# Minibinder substitutions against a CheX-like domain protein

The target was a chemotaxis phosphatase CheX-like domain-containing protein from unclassified Deltaproteobacteria.

Target sequence: MKTKIEKALEEATISTFEDICFMYPVPELKDIQKNLKLEAAAEVKYRGEFTGKLLIETRGGLFSAIAANILSNDSPGSRQKKDALGEIANIICGNIVPYLGLGGRGYKIESPKSLNKDELLKQKSQAKPLAKVTLNFNQGRVDVKFFVDDNSAAKEKKG

Starting binder sequence: SREEDIELLEELGSLLEEVLGPDSVERYARWFEQFARSGNPEVARERIREAIRALLERKEARRR

The predicted pose of the binder on its target:
Amino acid sequence: MKTKIEKALEEATISTFEDICFMYPVPELKDIQKNLKLEAAAEVKYRGEFTGKLLIETRGGLFSAIAANILSNDSPGSRQKKDALGEIANIICGNIVPYLGLGGRGYKIESPKSLNKDELLKQKSQAKPLAKVTLNFNQGRVDVKFFVDDNSAAKEKKG
Amino acid sequence: SREEDIELLEELGSLLEEVLGPDSVERYARWFEQFARSGNPEVARERIREAIRALLERKEARRR
């Protein structure tokens, strides 16, 4: 069973990839793609009544594919790829924050930050996400995780 | 060729409508703009072919 916010994260992630990246999720990866290595990640922090972050992780060829599709360019540069992933993360985060209350009023979403593999591994050992989504594409895989800081999350159940 | 590109885009447009629903006109228009602005047409064609493959896979999964 998926929570309301987890369903919202799934819908926002699907819509962003379909409408912005022109990429359409497929039901499952083939066996050879199940062991795709982490390629790149980005983080977007938000603050307001609650604070937290959204983490997006790309595997296989998806990091390159996102930028290539947005720019119609098969050889996007490193900065272009990082900017495209950050933009995707920012859009998804903006669509999720309203589910934390007040329709998202009073929240500020900070500029995206690219994460290297060491930074990402450090974050994966810390907190459990409030919601997570995995989408499969023929080009690769994306994992999106949404976090609310513990102090804020302790009061979440009322409203 | 131009005729082949038109056929490719028409196939994509039909699948967008069938799989994603009636708001496909805006999706098709965005695809057309991306194709028209592409600095490398073969890359753009491959992206359309991949979108067609993915939409067909979703269509087939619904029919099972």

Binding was never measured; all structures and outcomes below were computed predictions.

## Binder helix 2 and its neighbours

Round 1 changed R to G at position 30 and Q to L at position 34. Both original helix 2 residues lay against target F22; R30 also formed a salt bridge with target D19, and Q34 a hydrogen bond with target S72. Modelled with the target, the variant was seemingly a far weaker binder than its parent, the starting design. It had no reliable placement, perhaps because both polar links were removed and glycine destabilizes helices.

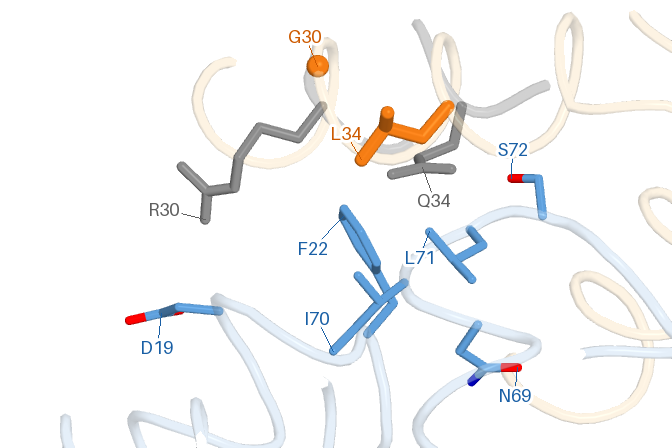
R to G at position 30 and Q to L at position 34, overlaid on the parent's pose near target D19, F22 and S72, with old side chains gray, new ones orange and target residues blue. In every panel, a dashed line is a polar contact in that particular model; the description keeps to bonds found in a majority of the models.

Round 2 changed L to H at position 20, a helix 1 contact with target Y24, and E to H at position 50, a helix 3 residue that touched target Q139 and hydrogen-bonded to target N138. The variant was predicted to perform far worse than the parent. Its binding mode was uncertain, and neither histidine could be singled out.

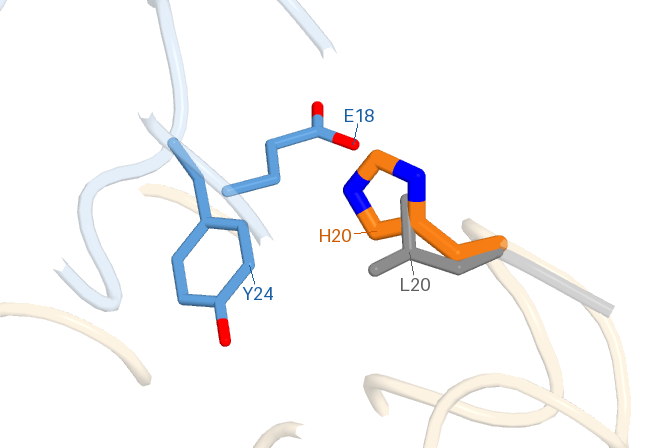
L to H at position 20, overlaid on the parent's pose near target E18 and Y24.

Round 3 changed R to I at position 30, E to P at position 50 and E to K at position 57. Besides the contacts of R30 and E50, this involved E57, which met target V26 and hydrogen-bonded to target N138. The complex was expected to form much less readily. No dependable pose emerged; proline, which interrupts backbone hydrogen bonding, may have disrupted helix 3.

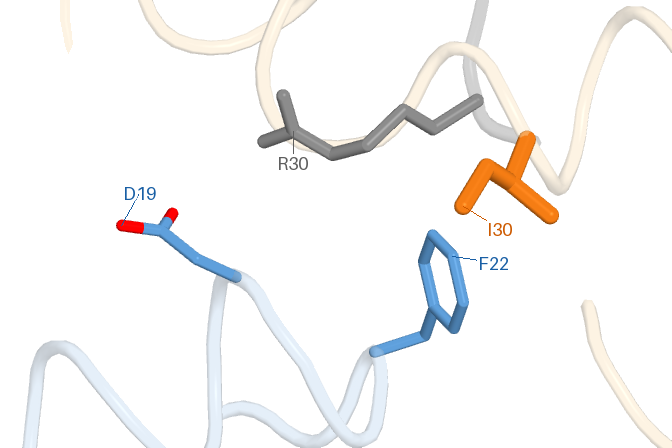
R to I at position 30, overlaid on the parent's pose near target D19 and F22.

Round 4 changed L to F at position 20, S to A at position 38 and R to I at position 58. L20 touched target Y24, loop residue S38 had no lasting contact, and R58 on helix 3 met target P25 and paired with target E18. The substitutions sharply reduced predicted affinity. The pose was unresolved, with loss of the E18 salt bridge one possible cause.

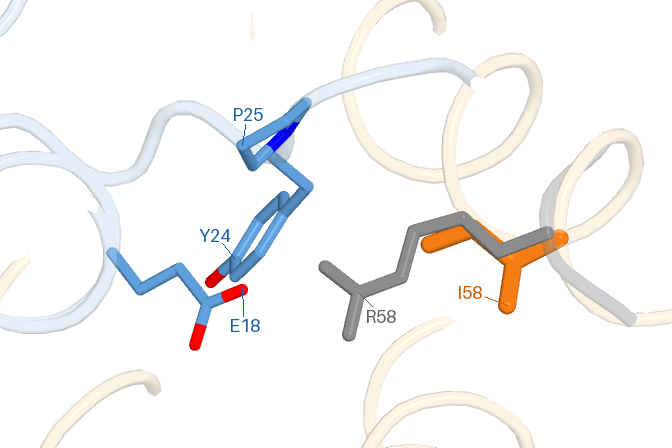
R to I at position 58, overlaid on the parent's pose near target E18, Y24 and P25.

## Binder position 31 and the target's aromatic residues

Round 5 changed W to H at position 31, E to R at position 46 and A to V at position 61. W31 on helix 2 lay against target F22 and Y24, hydrogen-bonding to the latter. On helix 3, E46 had no stable contact and A61 touched target P27. The parent was outperformed in the prediction, and the variant replaced it. H31 kept the tryptophan's contacts, V61 made no consistent contact, and R46 gained a hydrogen bond to target N69 and a salt bridge with target D74. Binder R27 also reached target E18 and Y24, while several other contacts lapsed. A positive charge probably suited the acidic D74 better, although no substitution was isolated.

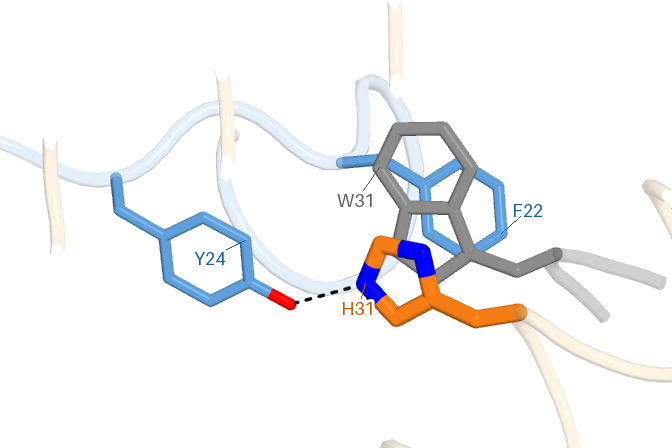
W to H at position 31, with target F22 and Y24.

Round 6 changed H to W at position 31 and R to E at position 46, restoring the original residues facing target F22 and Y24 and target N69 and D74, respectively. The modelled variant appeared to bind far more weakly. E46 lost both polar links, W31 hydrogen-bonded to target Y24 without packing against it, and binder R27 lost its added contacts. Since V61 remained, the earlier gain probably came from H31, R46 or both.

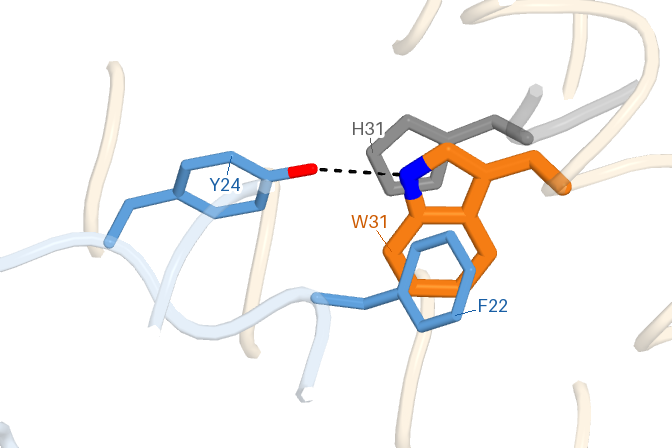
H to W at position 31, with target F22 and Y24.

Round 7 changed L to F at position 16, H to Y at position 31 and E to D at position 57. L16 on helix 1 and H31 both touched target Y24, while E57 met target V26 and N138. Computed performance fell far below the parent's. The binder could not be placed with confidence; two larger rings may have crowded target Y24.

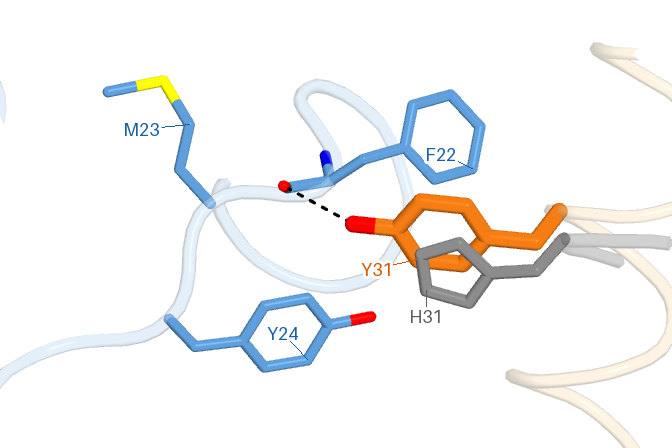
H to Y at position 31, with target F22, M23 and Y24.

## Binder helix 3 and the target's polar residues

Round 8 changed R to M at position 58, where arginine paired with target E18. The complex was predicted to form less readily. M58 only grazed target P25. This single substitution suggested that the charge mattered, since a long neutral side chain did not replace it.

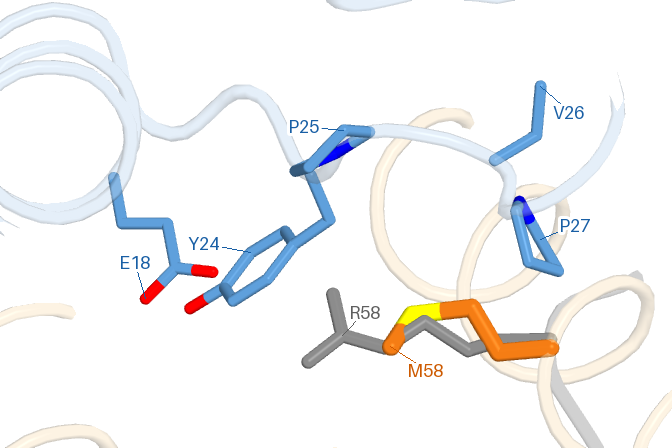
R to M at position 58, with target E18, Y24, P25, V26 and P27.

Round 9 changed R to N at position 53, which had marginal contact with target N138. The substitution was essentially neutral for predicted affinity and was not kept. N53 remained just as peripheral, and new hydrogen bonds from binder R30 and E50 brought no evident benefit.

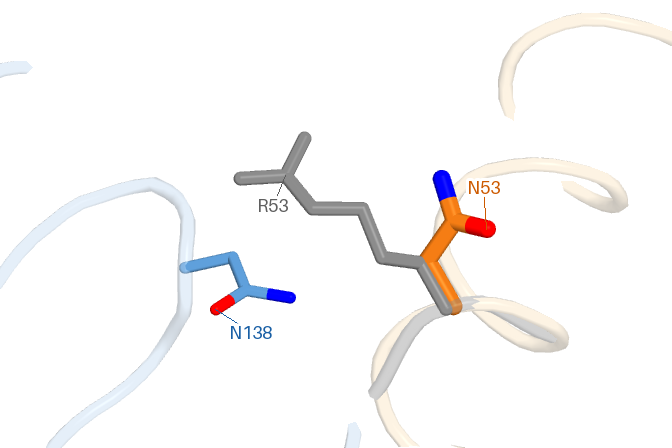
R to N at position 53, with target N138.

Round 10 changed Q to D at position 34, R to M at position 47 and R to M at position 53. Q34 and R47 both lay against target F22, R47 also met target N69, and R53 brushed target N138. The parent remained by far the better predicted binder. The variant lacked a credible pose; placing a charge beside the nonpolar F22 ring was one possible reason.

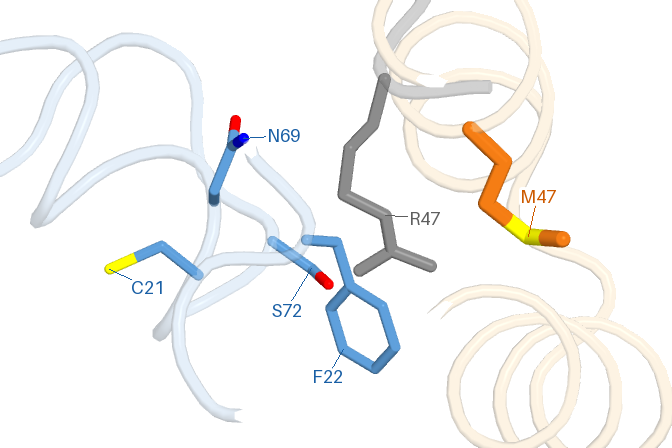
R to M at position 47, overlaid on the parent's pose near target C21, F22, N69 and S72.

Round 11 changed E to A at position 50, then only lightly touching target N138 and Q139, and E to D at position 57, which met target V26 and N138. In the model, the variant was seemingly a weaker binder. A50 just reached target Q139. D57 kept the hydrogen bond to target N138 but lost V26, so either shortened side chain may have cost useful packing.

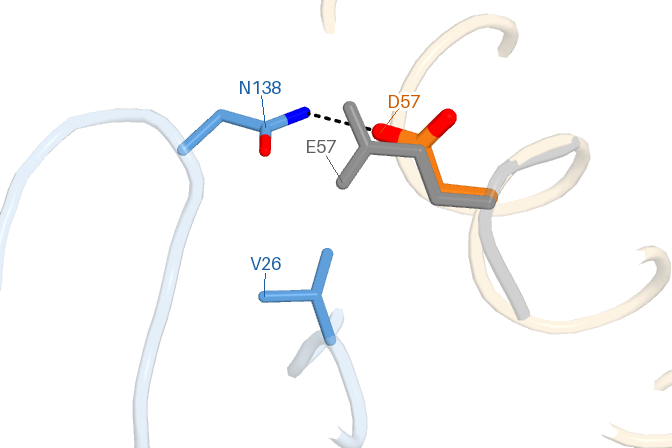
E to D at position 57, with target V26 and N138.

Round 12 changed R to K at position 27 and E to Q at position 57. R27 on helix 2 touched target Y24 and formed salt bridges with target E18 and D19; E57 met target V26 and N138. The variant was predicted to perform better and became the parent. K27 kept both salt bridges but left Y24, and Q57 preserved the glutamate's contacts. Binder R47 gained a hydrogen bond to target S72 as binder N40 lost one. These contacts did not clearly explain the gain.

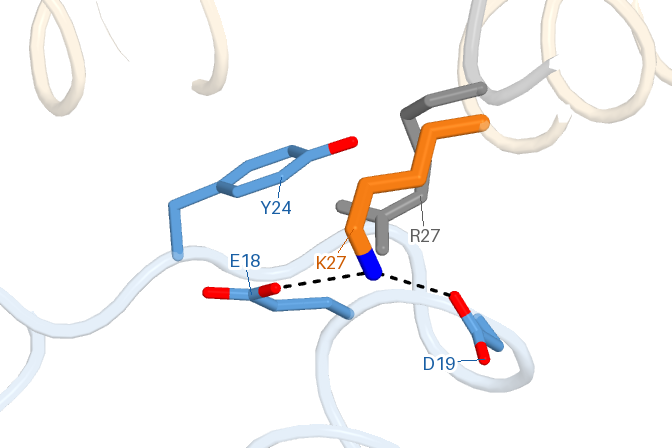
R to K at position 27, with target E18, D19 and Y24.

## Around target D19 and residues N69 to D74

Round 13 changed V to T at position 43, a helix 3 residue lying against target S72, N73 and D74. The complex was expected to form about as readily, and the parent was retained. T43 hydrogen-bonded to target D74 but left N73, while binder E50 shifted from target N138 to Q139. The new bond may merely have offset the hydroxyl's lost contact with water.

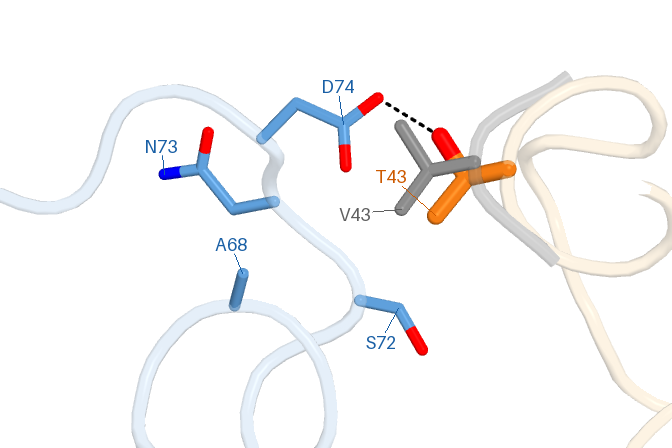
V to T at position 43, with target A68, S72, N73 and D74.

Round 14 changed R to M at position 47, where arginine packed against target F22 and N69 and hydrogen-bonded to target S72 and the N69 backbone. The substitution enhanced predicted affinity and was carried forward. M47 kept the packing without those bonds, and binder R46 regained its hydrogen bond to target N69. A flexible nonpolar chain probably suited the F22 ring better than a charge did. In hindsight, the other two substitutions were the likelier culprits in round 10.

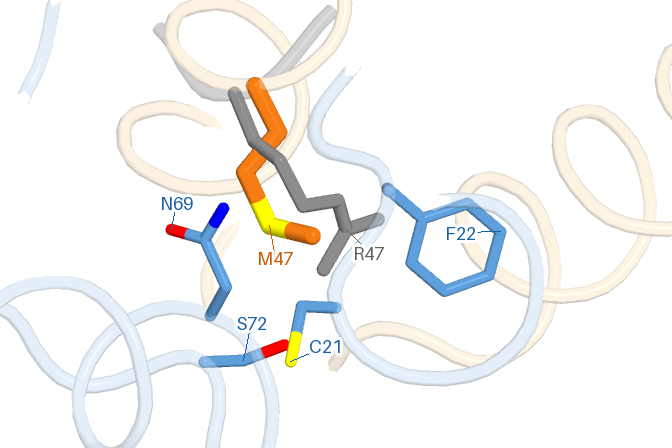
R to M at position 47, with target C21, F22, N69 and S72.

Round 15 changed E to R at position 7, E to R at position 26 and R to L at position 30. Neither glutamate had a persistent target contact, whereas R30 touched target F22 and paired with target D19. The variant roughly matched the parent as a predicted binder and was not adopted. R7 made no steady contact, L30 packed against target D19 and F22, and R26 took over the salt bridge. This may have supplied compensation that was absent in rounds 1 and 3.

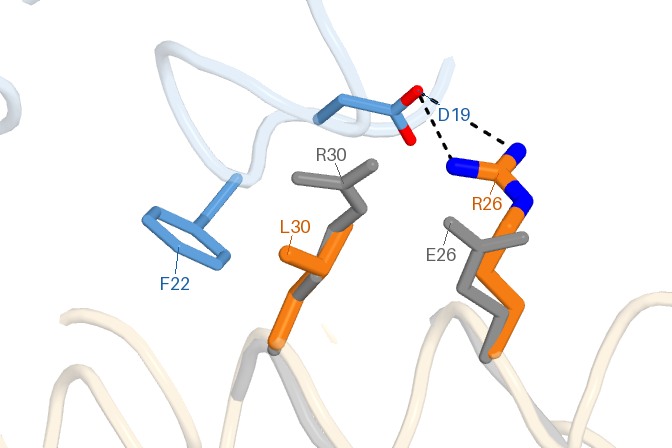
R to L at position 30 and E to R at position 26, with target D19 and F22.

Round 16 changed S to H at position 38, a loop residue that skimmed target S72. The modelled variant appeared to be a weaker binder. H38 made no lasting contact, and binder V43 lost target D74, suggesting that the ring disturbed the loop and the nearby end of helix 3.

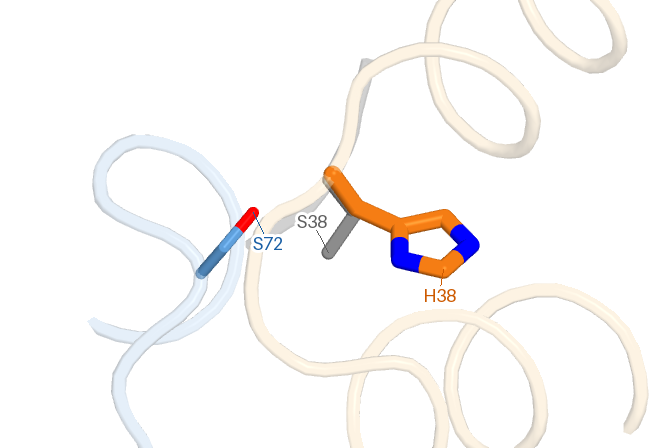
S to H at position 38, with target S72.

Round 17 again changed V to T at position 43, where valine now touched target S72 and D74. Predicted performance was on par with the parent, which was kept. T43 preserved both contacts and hydrogen-bonded to D74, again without apparent benefit.

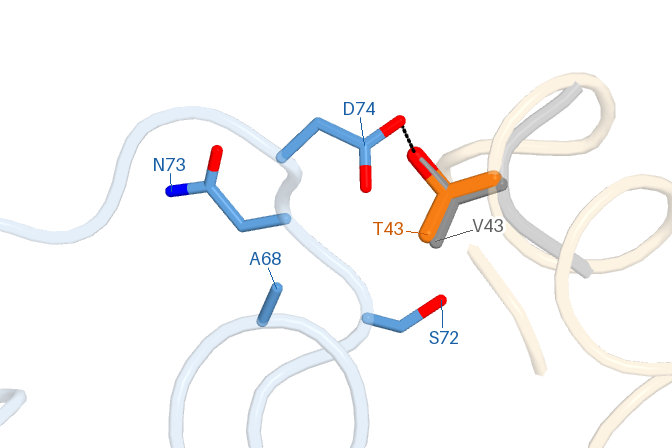
V to T at position 43, with target A68, S72, N73 and D74.

Round 18 changed V to T at position 43, beside target S72 and D74, and A to M at position 44, which had no regular target contact. The complex was predicted to form far less readily. The binder shifted, K27 lost its salt bridge with target E18, and R30 lost packing against target D19 and F22. Because T43 alone was neutral, M44 was implicated. It made no stable target contact, so its bulk may have distorted the binder itself.

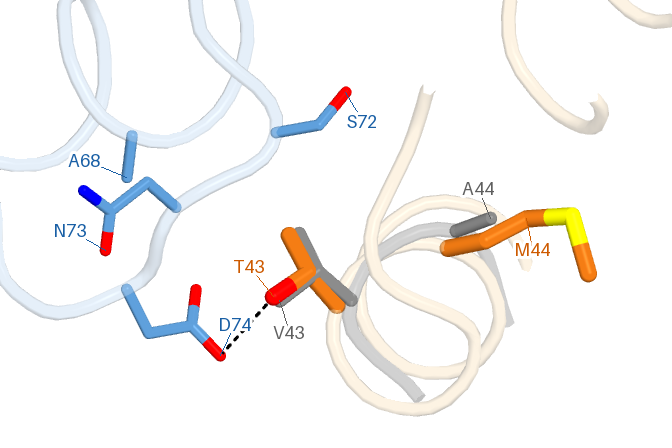
V to T at position 43 and A to M at position 44, with target A68, S72, N73 and D74.

## The interface as a whole

The best design came from round 14 and carried K27, H31, R46, M47, Q57 and V61. It had a confidently modelled interface and was predicted to bind far better than the starting design.

Final binder sequence: SREEDIELLEELGSLLEEVLGPDSVEKYARHFEQFARSGNPEVARRMIREAIRALLQRKEVRRR

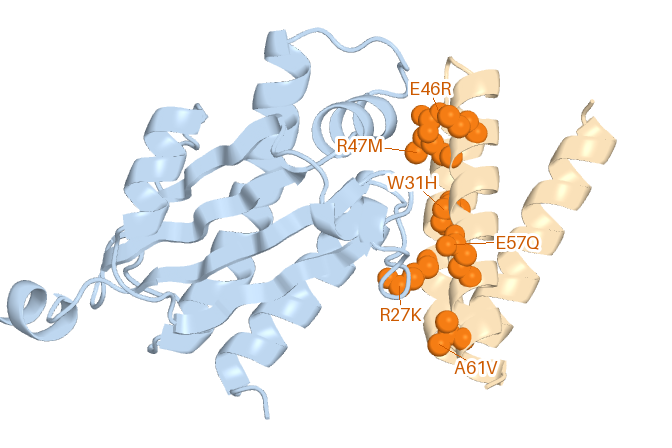
The final complex, with the target pale blue, the binder pale orange and side chains that differ from the start as orange spheres.

The predictions favored a largely nonpolar surface around the target's two aromatic residues. Binder L16, L20, A51, A54 and L55 met target Y24, binder M47 and Q34 met target F22, and binder H31 touched both while hydrogen-bonding to Y24. Around this centre, they favored positive side chains facing the target's acids: K27 and R58 at E18, K27 and R30 at D19, and R46 at D74. Position 57 was best served by a polar chain long enough to reach both target V26 and N138, as glutamine did.

Position 53 tolerated asparagine, position 43 threonine, and position 30 leucine when R26 supplied the charge. The predictions argued against removing the charge at position 58 or adding bulk at positions 38 and 44. Less certainly, because these came in combinations, they disfavored glycine or proline within the helices, larger rings around target Y24, and shortened side chains at positions 50 and 57.